An arginine projects from a helix of ClpS, the adapter protein of the ATP-dependent Clp protease, and meets a glutamate from each chain of the starting antibody Fv. No experiment stands behind this account, and both the structures and the effects on binding are model predictions.

The target sequence is: MGVMSIALPDVDREVQQRESPEHPAVWQTVVWNDPVNLMSYVVHVFRSYFGFSTDRATALMMDVHERGHAVVAEGPREQMELHAQAMHDYGLWATVRRIPR

The starting Fv is: VH: DVQLQESGPSLVKPSQTLSLTCSVTGDSITSNGWSWIRKFPGNRLEYMGYVALEGDTEYNPSLKSRISITRDTSKNQYYLDLNSVTTEDTATYYCANTPLEYWGQGTLVTVSA VL: DIVLTQSPATLSVTPGNSVSLSCRASQSVYKLLHWYQQKSHESPRLLIKAASTLASGIPSRFSGSGSGTDFTLSINSVETEDFGMYFCQQGFGEPYTFGGGTKLEIK

Modelled complex:
Amino acid sequence: MGVMSIALPDVDREVQQRESPEHPAVWQTVVWNDPVNLMSYVVHVFRSYFGFSTDRATALMMDVHERGHAVVAEGPREQMELHAQAMHDYGLWATVRRIPR
Amino acid sequence: DVQLQESGPSLVKPSQTLSLTCSVTGDSITSNGWSWIRKFPGNRLEYMGYVALEGDTEYNPSLKSRISITRDTSKNQYYLDLNSVTTEDTATYYCANTPLEYWGQGTLVTVSA
Amino acid sequence: DIVLTQSPATLSVTPGNSVSLSCRASQSVYKLLHWYQQKSHESPRLLIKAASTLASGIPSRFSGSGSGTDFTLSINSVETEDFGMYFCQQGFGEPYTFGGGTKLEIK
């Protein structure tokens, strides 16, 4: 099951750390700015899918607009990939990236 | 593997407060948003409101003066309080996660003198 | 409130035939439209999310289409376990609302 969007490798070139039981890798779902989608639509996707408050969903949407992206979730890789797929299903641009912990 | 289960009284008198509990297993109550929905006789569904992942609440405006949704993270439960009920509040009450993917079994609450 | 109008109210079908159920929104809900099934004595079950995405564990005979105001749930080759109520739900306007439902029954 592949990612259905054009994924940019906006991976912080990372510290090459191997995952271990003591230091498991943390993954993020990152939503990227998309000039096609209305800002209010993005807020409602964030609220309805993630269960965010209006305030948090709005803040994340402003990060997407102003900074070009926002981290909307962190956790295990498989879950972050499911979130990215869900964002694609709603017509948003999203990728998954790893961070060392 | 998320499971939700409603509990509370099946009969409430008019003017009293309807109070329900949703017990959540398989996920932490703070890792998601949690909703209450009710189904009236005649198959009409109404979204009542939710407690957000951050703990803030958002309510259906038609209920805002009477509804309270709270949670207890130590018990992994969240709650519905609906004040000043009338017979028009008779319904099956459901708890569910956001995005309404996992639902409890529902509990019928009858409001009757 | 955004009104979701489902039609028909009741749909009688012989198992093996295909059906389509309609949901129309009183204003655009974009893709924030979801479909649920509710059988007798069961809780609602998510079938389709985001207008057209099949939910996990749902048979591929179910599909959804539409955006904006007009949405369709299709069931290809209805099976006996598919009989029950079907609801659409929008998550764009406040409050979230449900359609009045379509009853799918054996004929």

Numbering is sequential along each chain. Antibody residues are marked HC (heavy chain) or LC (light chain), and unmarked residues belong to ClpS. The arginine, R47, pairs with HC E58 and LC E94. To one side, CDR-H2 follows the loop from G51 to S53. To the other, the light chain covers helical residues including Y41, H44, V45, D89 and Y90. Each trial is compared with the baseline, the best design up to that point.

In trial 1, the HC L53->H replacement in CDR-H2 is predicted to leave interaction with the target unaffected. Histidine keeps the main-chain hydrogen bond to G51 but rests against F52, where leucine rested against G51. One contact appears to be traded for another, and the baseline stands.

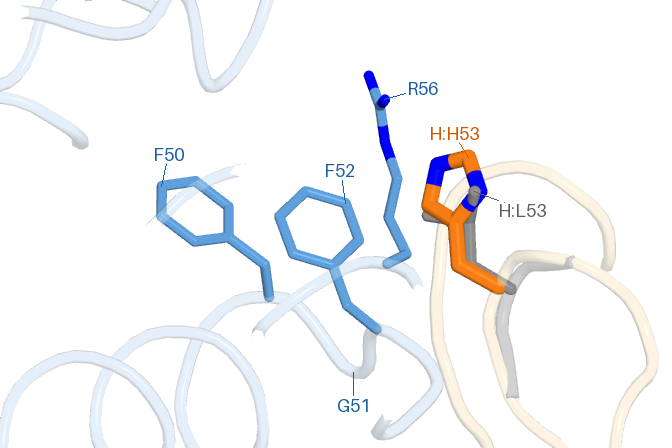
HC L53->H beside G51 and F52, with the old side chain in gray, the new one in orange and target residues in blue. In every panel, a dashed line is a polar contact in that particular model; the description keeps to bonds found in a majority of the models.

The HC L53->I variant of trial 2 is predicted to bind more avidly than the baseline. The main-chain bond again persists, and isoleucine touches both G51 and F52. Its branching close to the backbone may let it cover the glycine while also reaching the aromatic neighbour. This variant becomes the baseline.

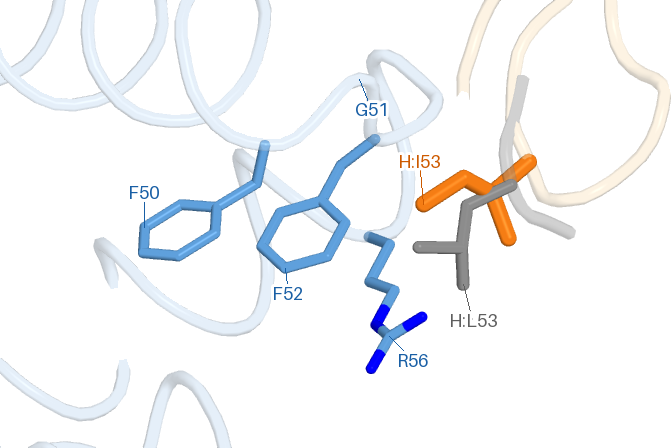
HC L53->I near F50, G51, F52 and R56.

Trial 3 combines HC D56->T, LC H34->L and LC E94->W, and predicted recognition is poorer. Threonine removes a negative charge near D55 but only grazes S53, against which the aspartate lay. Leucine loses the histidine's contact with Y90, and tryptophan gives up both the contact with H44 and the salt bridge to R47. Although HC E58 pairs with R47 in this variant, contacts with S48 and L38 lapse elsewhere. No single replacement can be blamed, and none is kept.

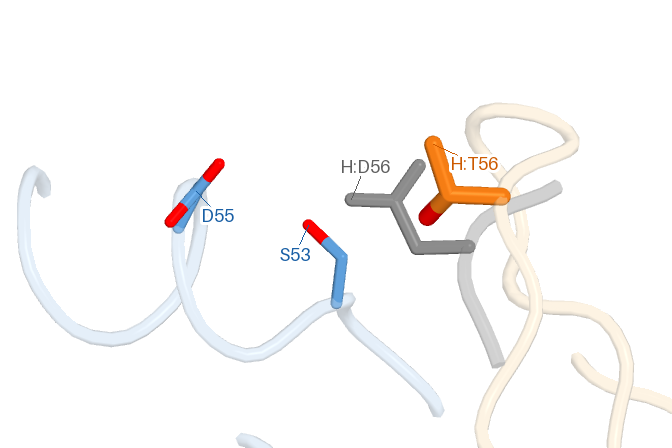
HC D56->T beside S53 and D55.

In trial 4, the binder bearing HC E54->D is expected to engage ClpS far less tightly. The CDR-H2 glutamate lies along R56, forms a salt bridge with it and hydrogen-bonds to the backbone of S53. Of these partners, aspartate reaches only S53, through its side chain. The charge is unchanged, which suggests that the extra methylene is needed to deliver it to R56. Glutamate stays.

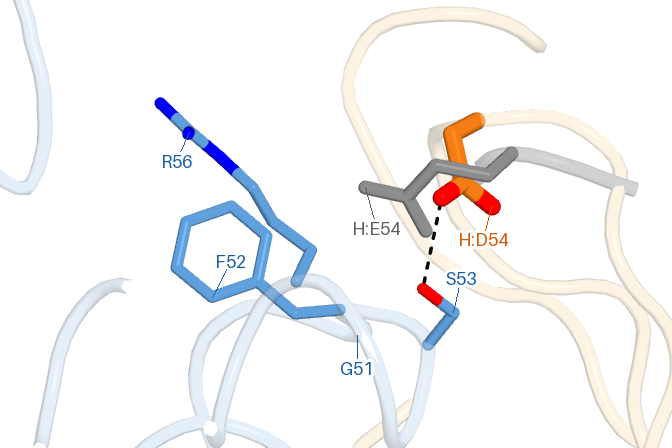
HC E54->D with S53 and R56.

Introduced in trial 5, LC L32->F sharply impairs modelled binding. This CDR-L1 leucine nestles among Y41, H44, V45 and Y90, and phenylalanine touches the same residues. However, LC H34 loses Y90 and LC F92 loses Y41. The rigid ring probably crowds the hollow and displaces its neighbours, a cost that a salt bridge gained between HC E58 and R47 does not offset. The replacement is dropped.

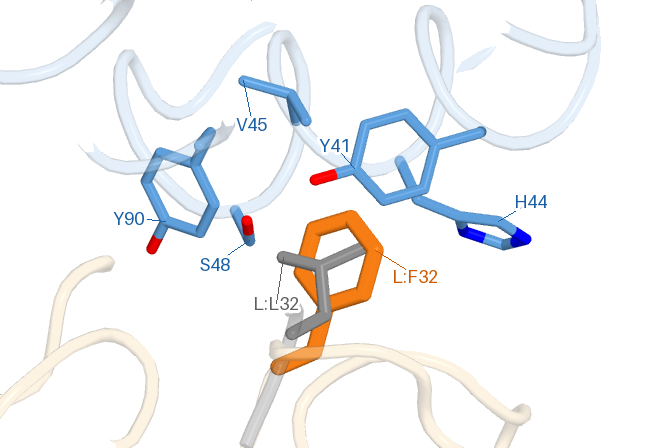
LC L32->F among Y41, H44, V45 and Y90.

With LC L32->Y in trial 6, interaction is predicted to be strongly disfavoured. The variant cannot be placed reliably on the target, so its contacts are unknown. Taken with phenylalanine, the result suggests that the hollow is too small for an aromatic ring, and leucine remains.

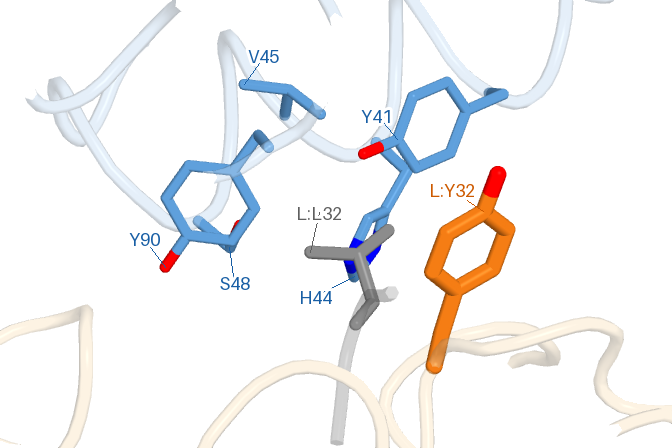
LC L32->Y with Y41, H44, V45, S48 and Y90.

The trial 7 variant, carrying HC G33->R, HC E54->Y and LC A50->Q, is expected to bind much less avidly. Its binding geometry is too uncertain to interpret. In the baseline, the glycine skims G51, the glutamate pairs with R56, and the alanine sits against D89 and Y90. Added bulk or the loss of the acid could each be harmful, but their effects cannot be separated, and the set is discarded.

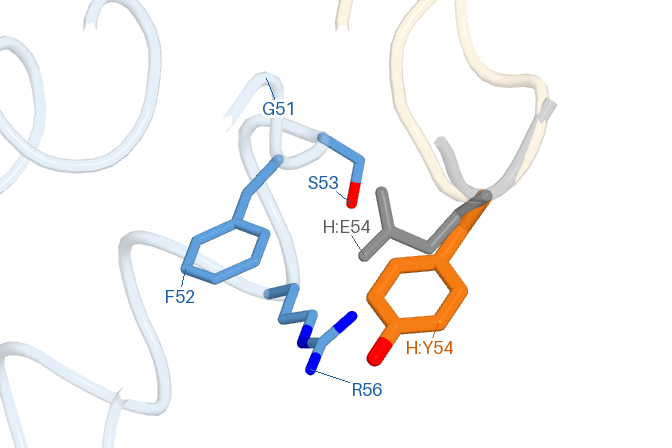
HC E54->Y near S53 and R56, with the variant superimposed on the baseline's pose.

In trial 8, HC P99->R in CDR-H3 gives better predicted recognition. Proline makes only glancing contact with S48 and Y49. Arginine forms a main-chain hydrogen bond with S48, bonds to the backbone of Y49 and lies against that residue, although HC T98 loses its packing with S48. Proline has no amide hydrogen to donate, so the gain may owe as much to the freed backbone as to the new side chain. The replacement is carried forward.

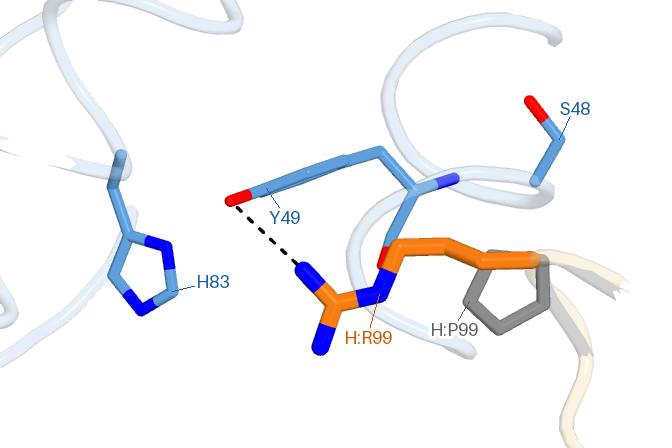
HC P99->R with S48, Y49 and H83.

In trial 9, the binder bearing LC Y30->I, LC E94->D and LC Y96->W is modelled as engaging the target more tightly. Isoleucine retains the tyrosine's contact with Y41 but not L38, while aspartate preserves the R47 salt bridge and lets go of H44. At LC 96, tyrosine's hydrogen bond to R47 gives way to a tryptophan that bonds to H44 and lies across R47 and S48. The backbone of LC G91 also gains a bond to H44. Closer coverage of this helix may explain the gain, but the credit belongs to the set, and all three enter the baseline.

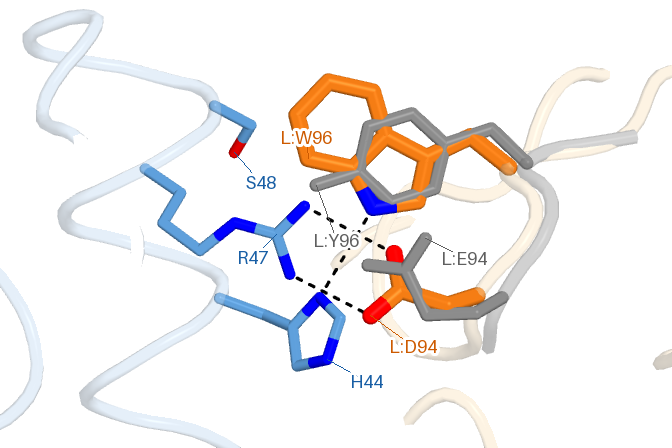
LC Y96->W and LC E94->D with H44, R47 and S48.

Swapped into CDR-L2 in trial 10, LC T53->S does not appreciably alter predicted binding. Both residues touch D89 and hydrogen-bond to it, so the threonine methyl group seems dispensable. The baseline is unchanged.

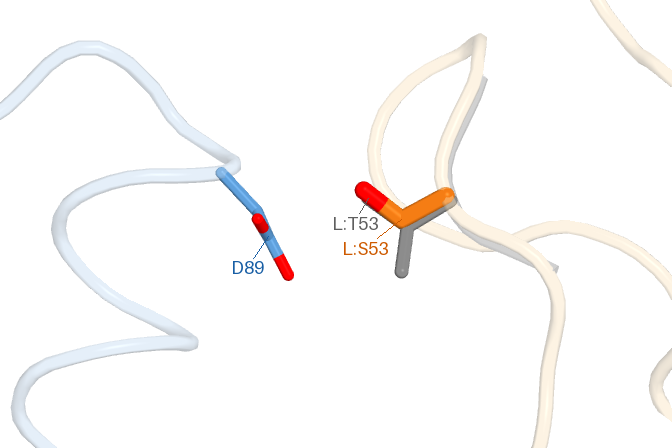
LC T53->S beside D89.

Under LC D94->Y in trial 11, the computed interaction is disfavoured. Tyrosine rests against R47 but cannot replace the aspartate's salt bridge. Farther away, HC E54 loses its bridge to R56 and HC T98 its bond to S48. This position in CDR-L3 appears to need a negative charge more than added surface, and aspartate is retained.

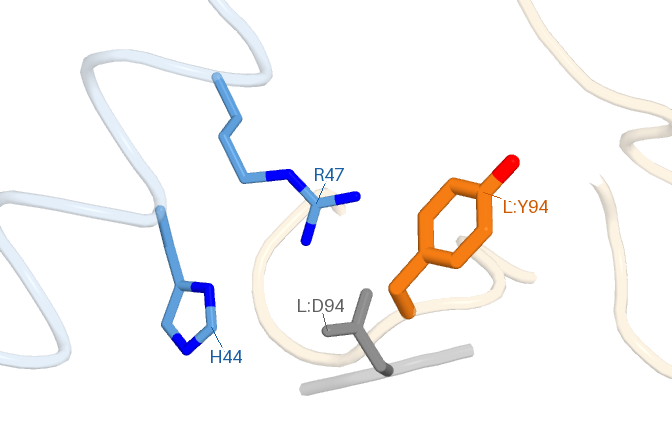
LC D94->Y with H44 and R47.

The LC K31->R variant of trial 12 is predicted to bind about as well as the baseline. Arginine preserves the lysine's hydrogen bond to the backbone of D89 and adds contact with Y90. The addition brings no evident benefit and is not adopted.

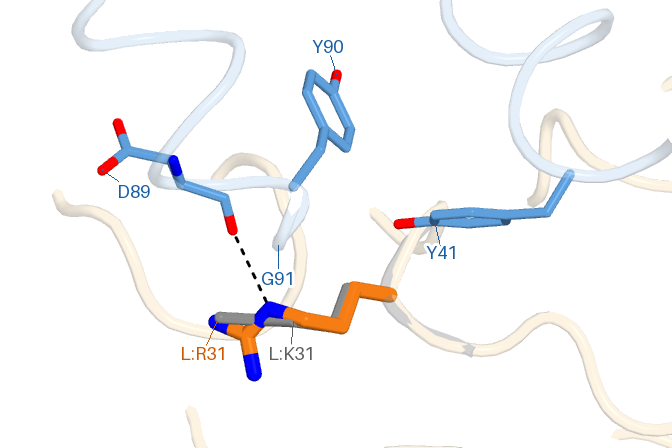
LC K31->R near Y41, D89 and Y90.

In trial 13, predicted recognition remains intact with LC K31->V. Valine gives up the bond to D89 and touches Y90 instead. Since long basic and short nonpolar side chains fare alike, neither the charge nor that bond seems essential. Lysine stays in the baseline.

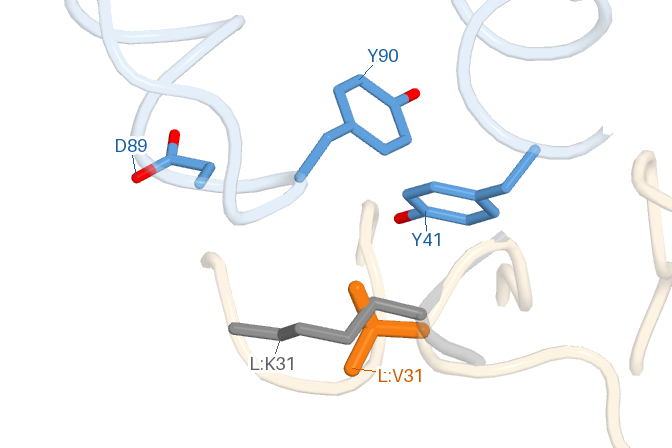
LC K31->V near Y41, D89 and Y90.

In trial 14, the binder bearing LC G93->N is computed to engage ClpS about as tightly as the baseline does. Asparagine, like glycine, only brushes H44 and finds no hydrogen-bonding partner on the target. It is not carried forward.

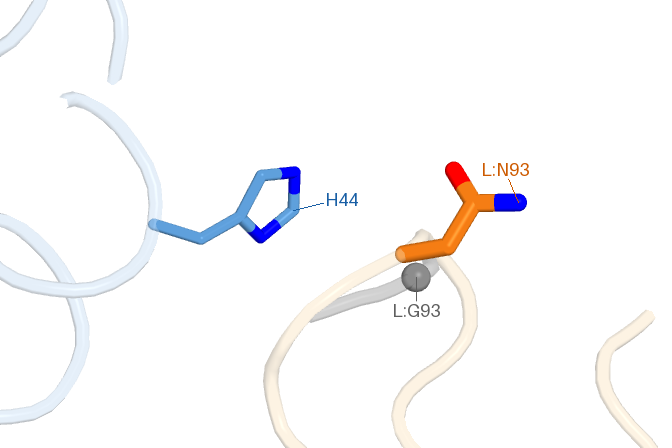
LC G93->N near H44.

In trial 15, HC T98->I leaves modelled binding essentially unchanged. Threonine hydrogen-bonds to the backbone of S48 and touches G51, whereas isoleucine makes nonpolar contact with both. Packing plausibly compensates for the lost bond, and threonine is kept.

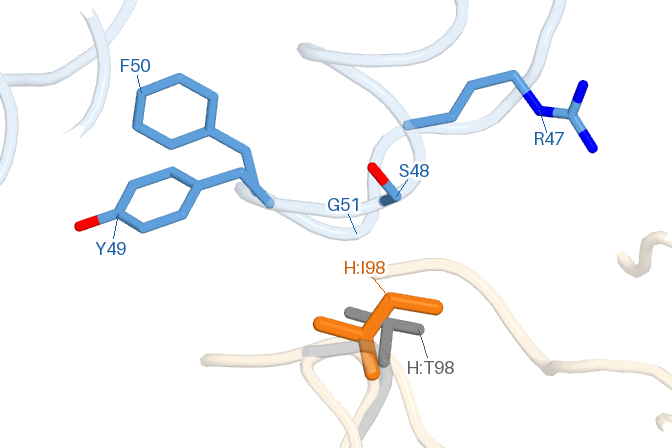
HC T98->I beside S48 and G51.

With LC G93->R in trial 16, interaction is predicted to be unaffected. Even this long side chain scarcely reaches H44, although LC W96 settles against that histidine. Side chains at LC 93 probably point away from the interface, and the baseline holds.

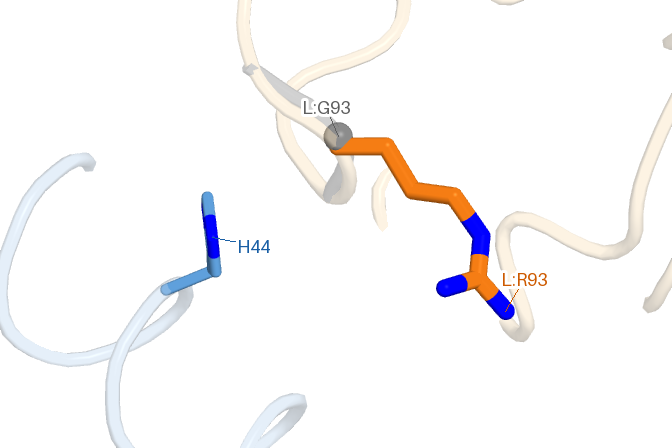
LC G93->R near H44.

The LC F92->G variant of trial 17 is expected to bind about as avidly as the baseline. Removing the ring forfeits contact with S40, Y41 and H44, yet the main-chain hydrogen bond to H44 survives. That bond may be what matters here, although the contacts do not explain why so much packing can be spared. Phenylalanine is retained.

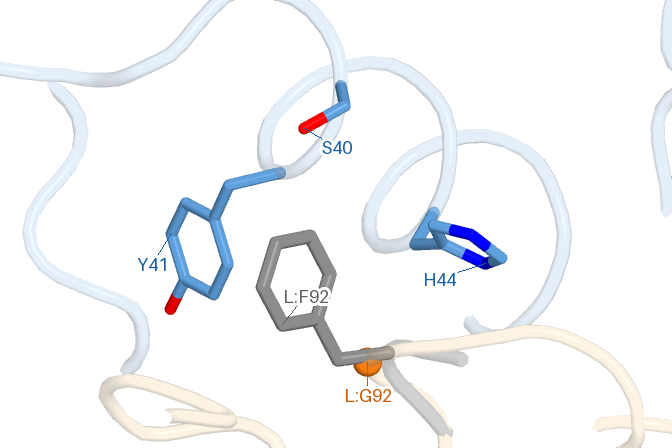
LC F92->G with S40, Y41 and H44.

The best design is therefore that of trial 9, which carries HC L53->I, HC P99->R, LC Y30->I, LC E94->D and LC Y96->W. It is predicted to bind far better than the starting Fv, and its interface is modelled with confidence.

Its sequence is: VH: DVQLQESGPSLVKPSQTLSLTCSVTGDSITSNGWSWIRKFPGNRLEYMGYVAIEGDTEYNPSLKSRISITRDTSKNQYYLDLNSVTTEDTATYYCANTRLEYWGQGTLVTVSA VL: DIVLTQSPATLSVTPGNSVSLSCRASQSVIKLLHWYQQKSHESPRLLIKAASTLASGIPSRFSGSGSGTDFTLSINSVETEDFGMYFCQQGFGDPWTFGGGTKLEIK

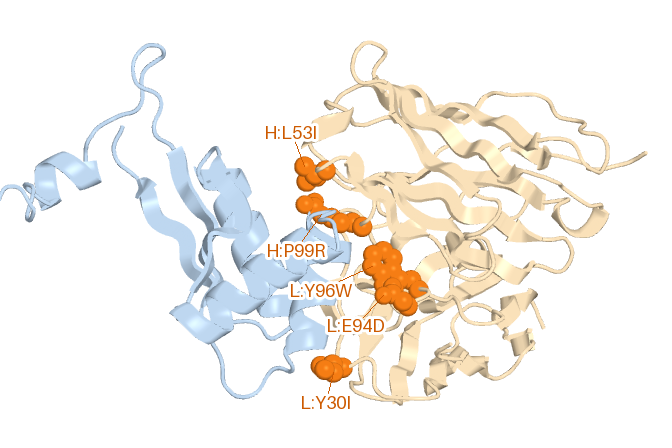
The final complex, with ClpS in pale blue, the Fv in pale orange and the side chains that differ from the start as orange spheres.

Overall, the predictions favour an acid facing each of two target arginines: a full-length glutamate at HC 54 for R56, and a carboxylate at LC 94 for R47. They favour leucine at LC 32, in the hollow formed by Y41, H44, V45 and Y90, isoleucine at HC 53 over G51 and F52, and arginine in place of proline at HC 99, bonding to the backbone of S48 and Y49. Tryptophan at LC 96 suits the surface around H44 and R47, although it is supported only alongside LC I30 and LC D94. LC 31, 53, 92 and 93 and HC 98 tolerate the alternatives tried without predicted gain. The changes to avoid are an aromatic ring at LC 32, a shorter acid at HC 54 and an aromatic residue in place of the acid at LC 94.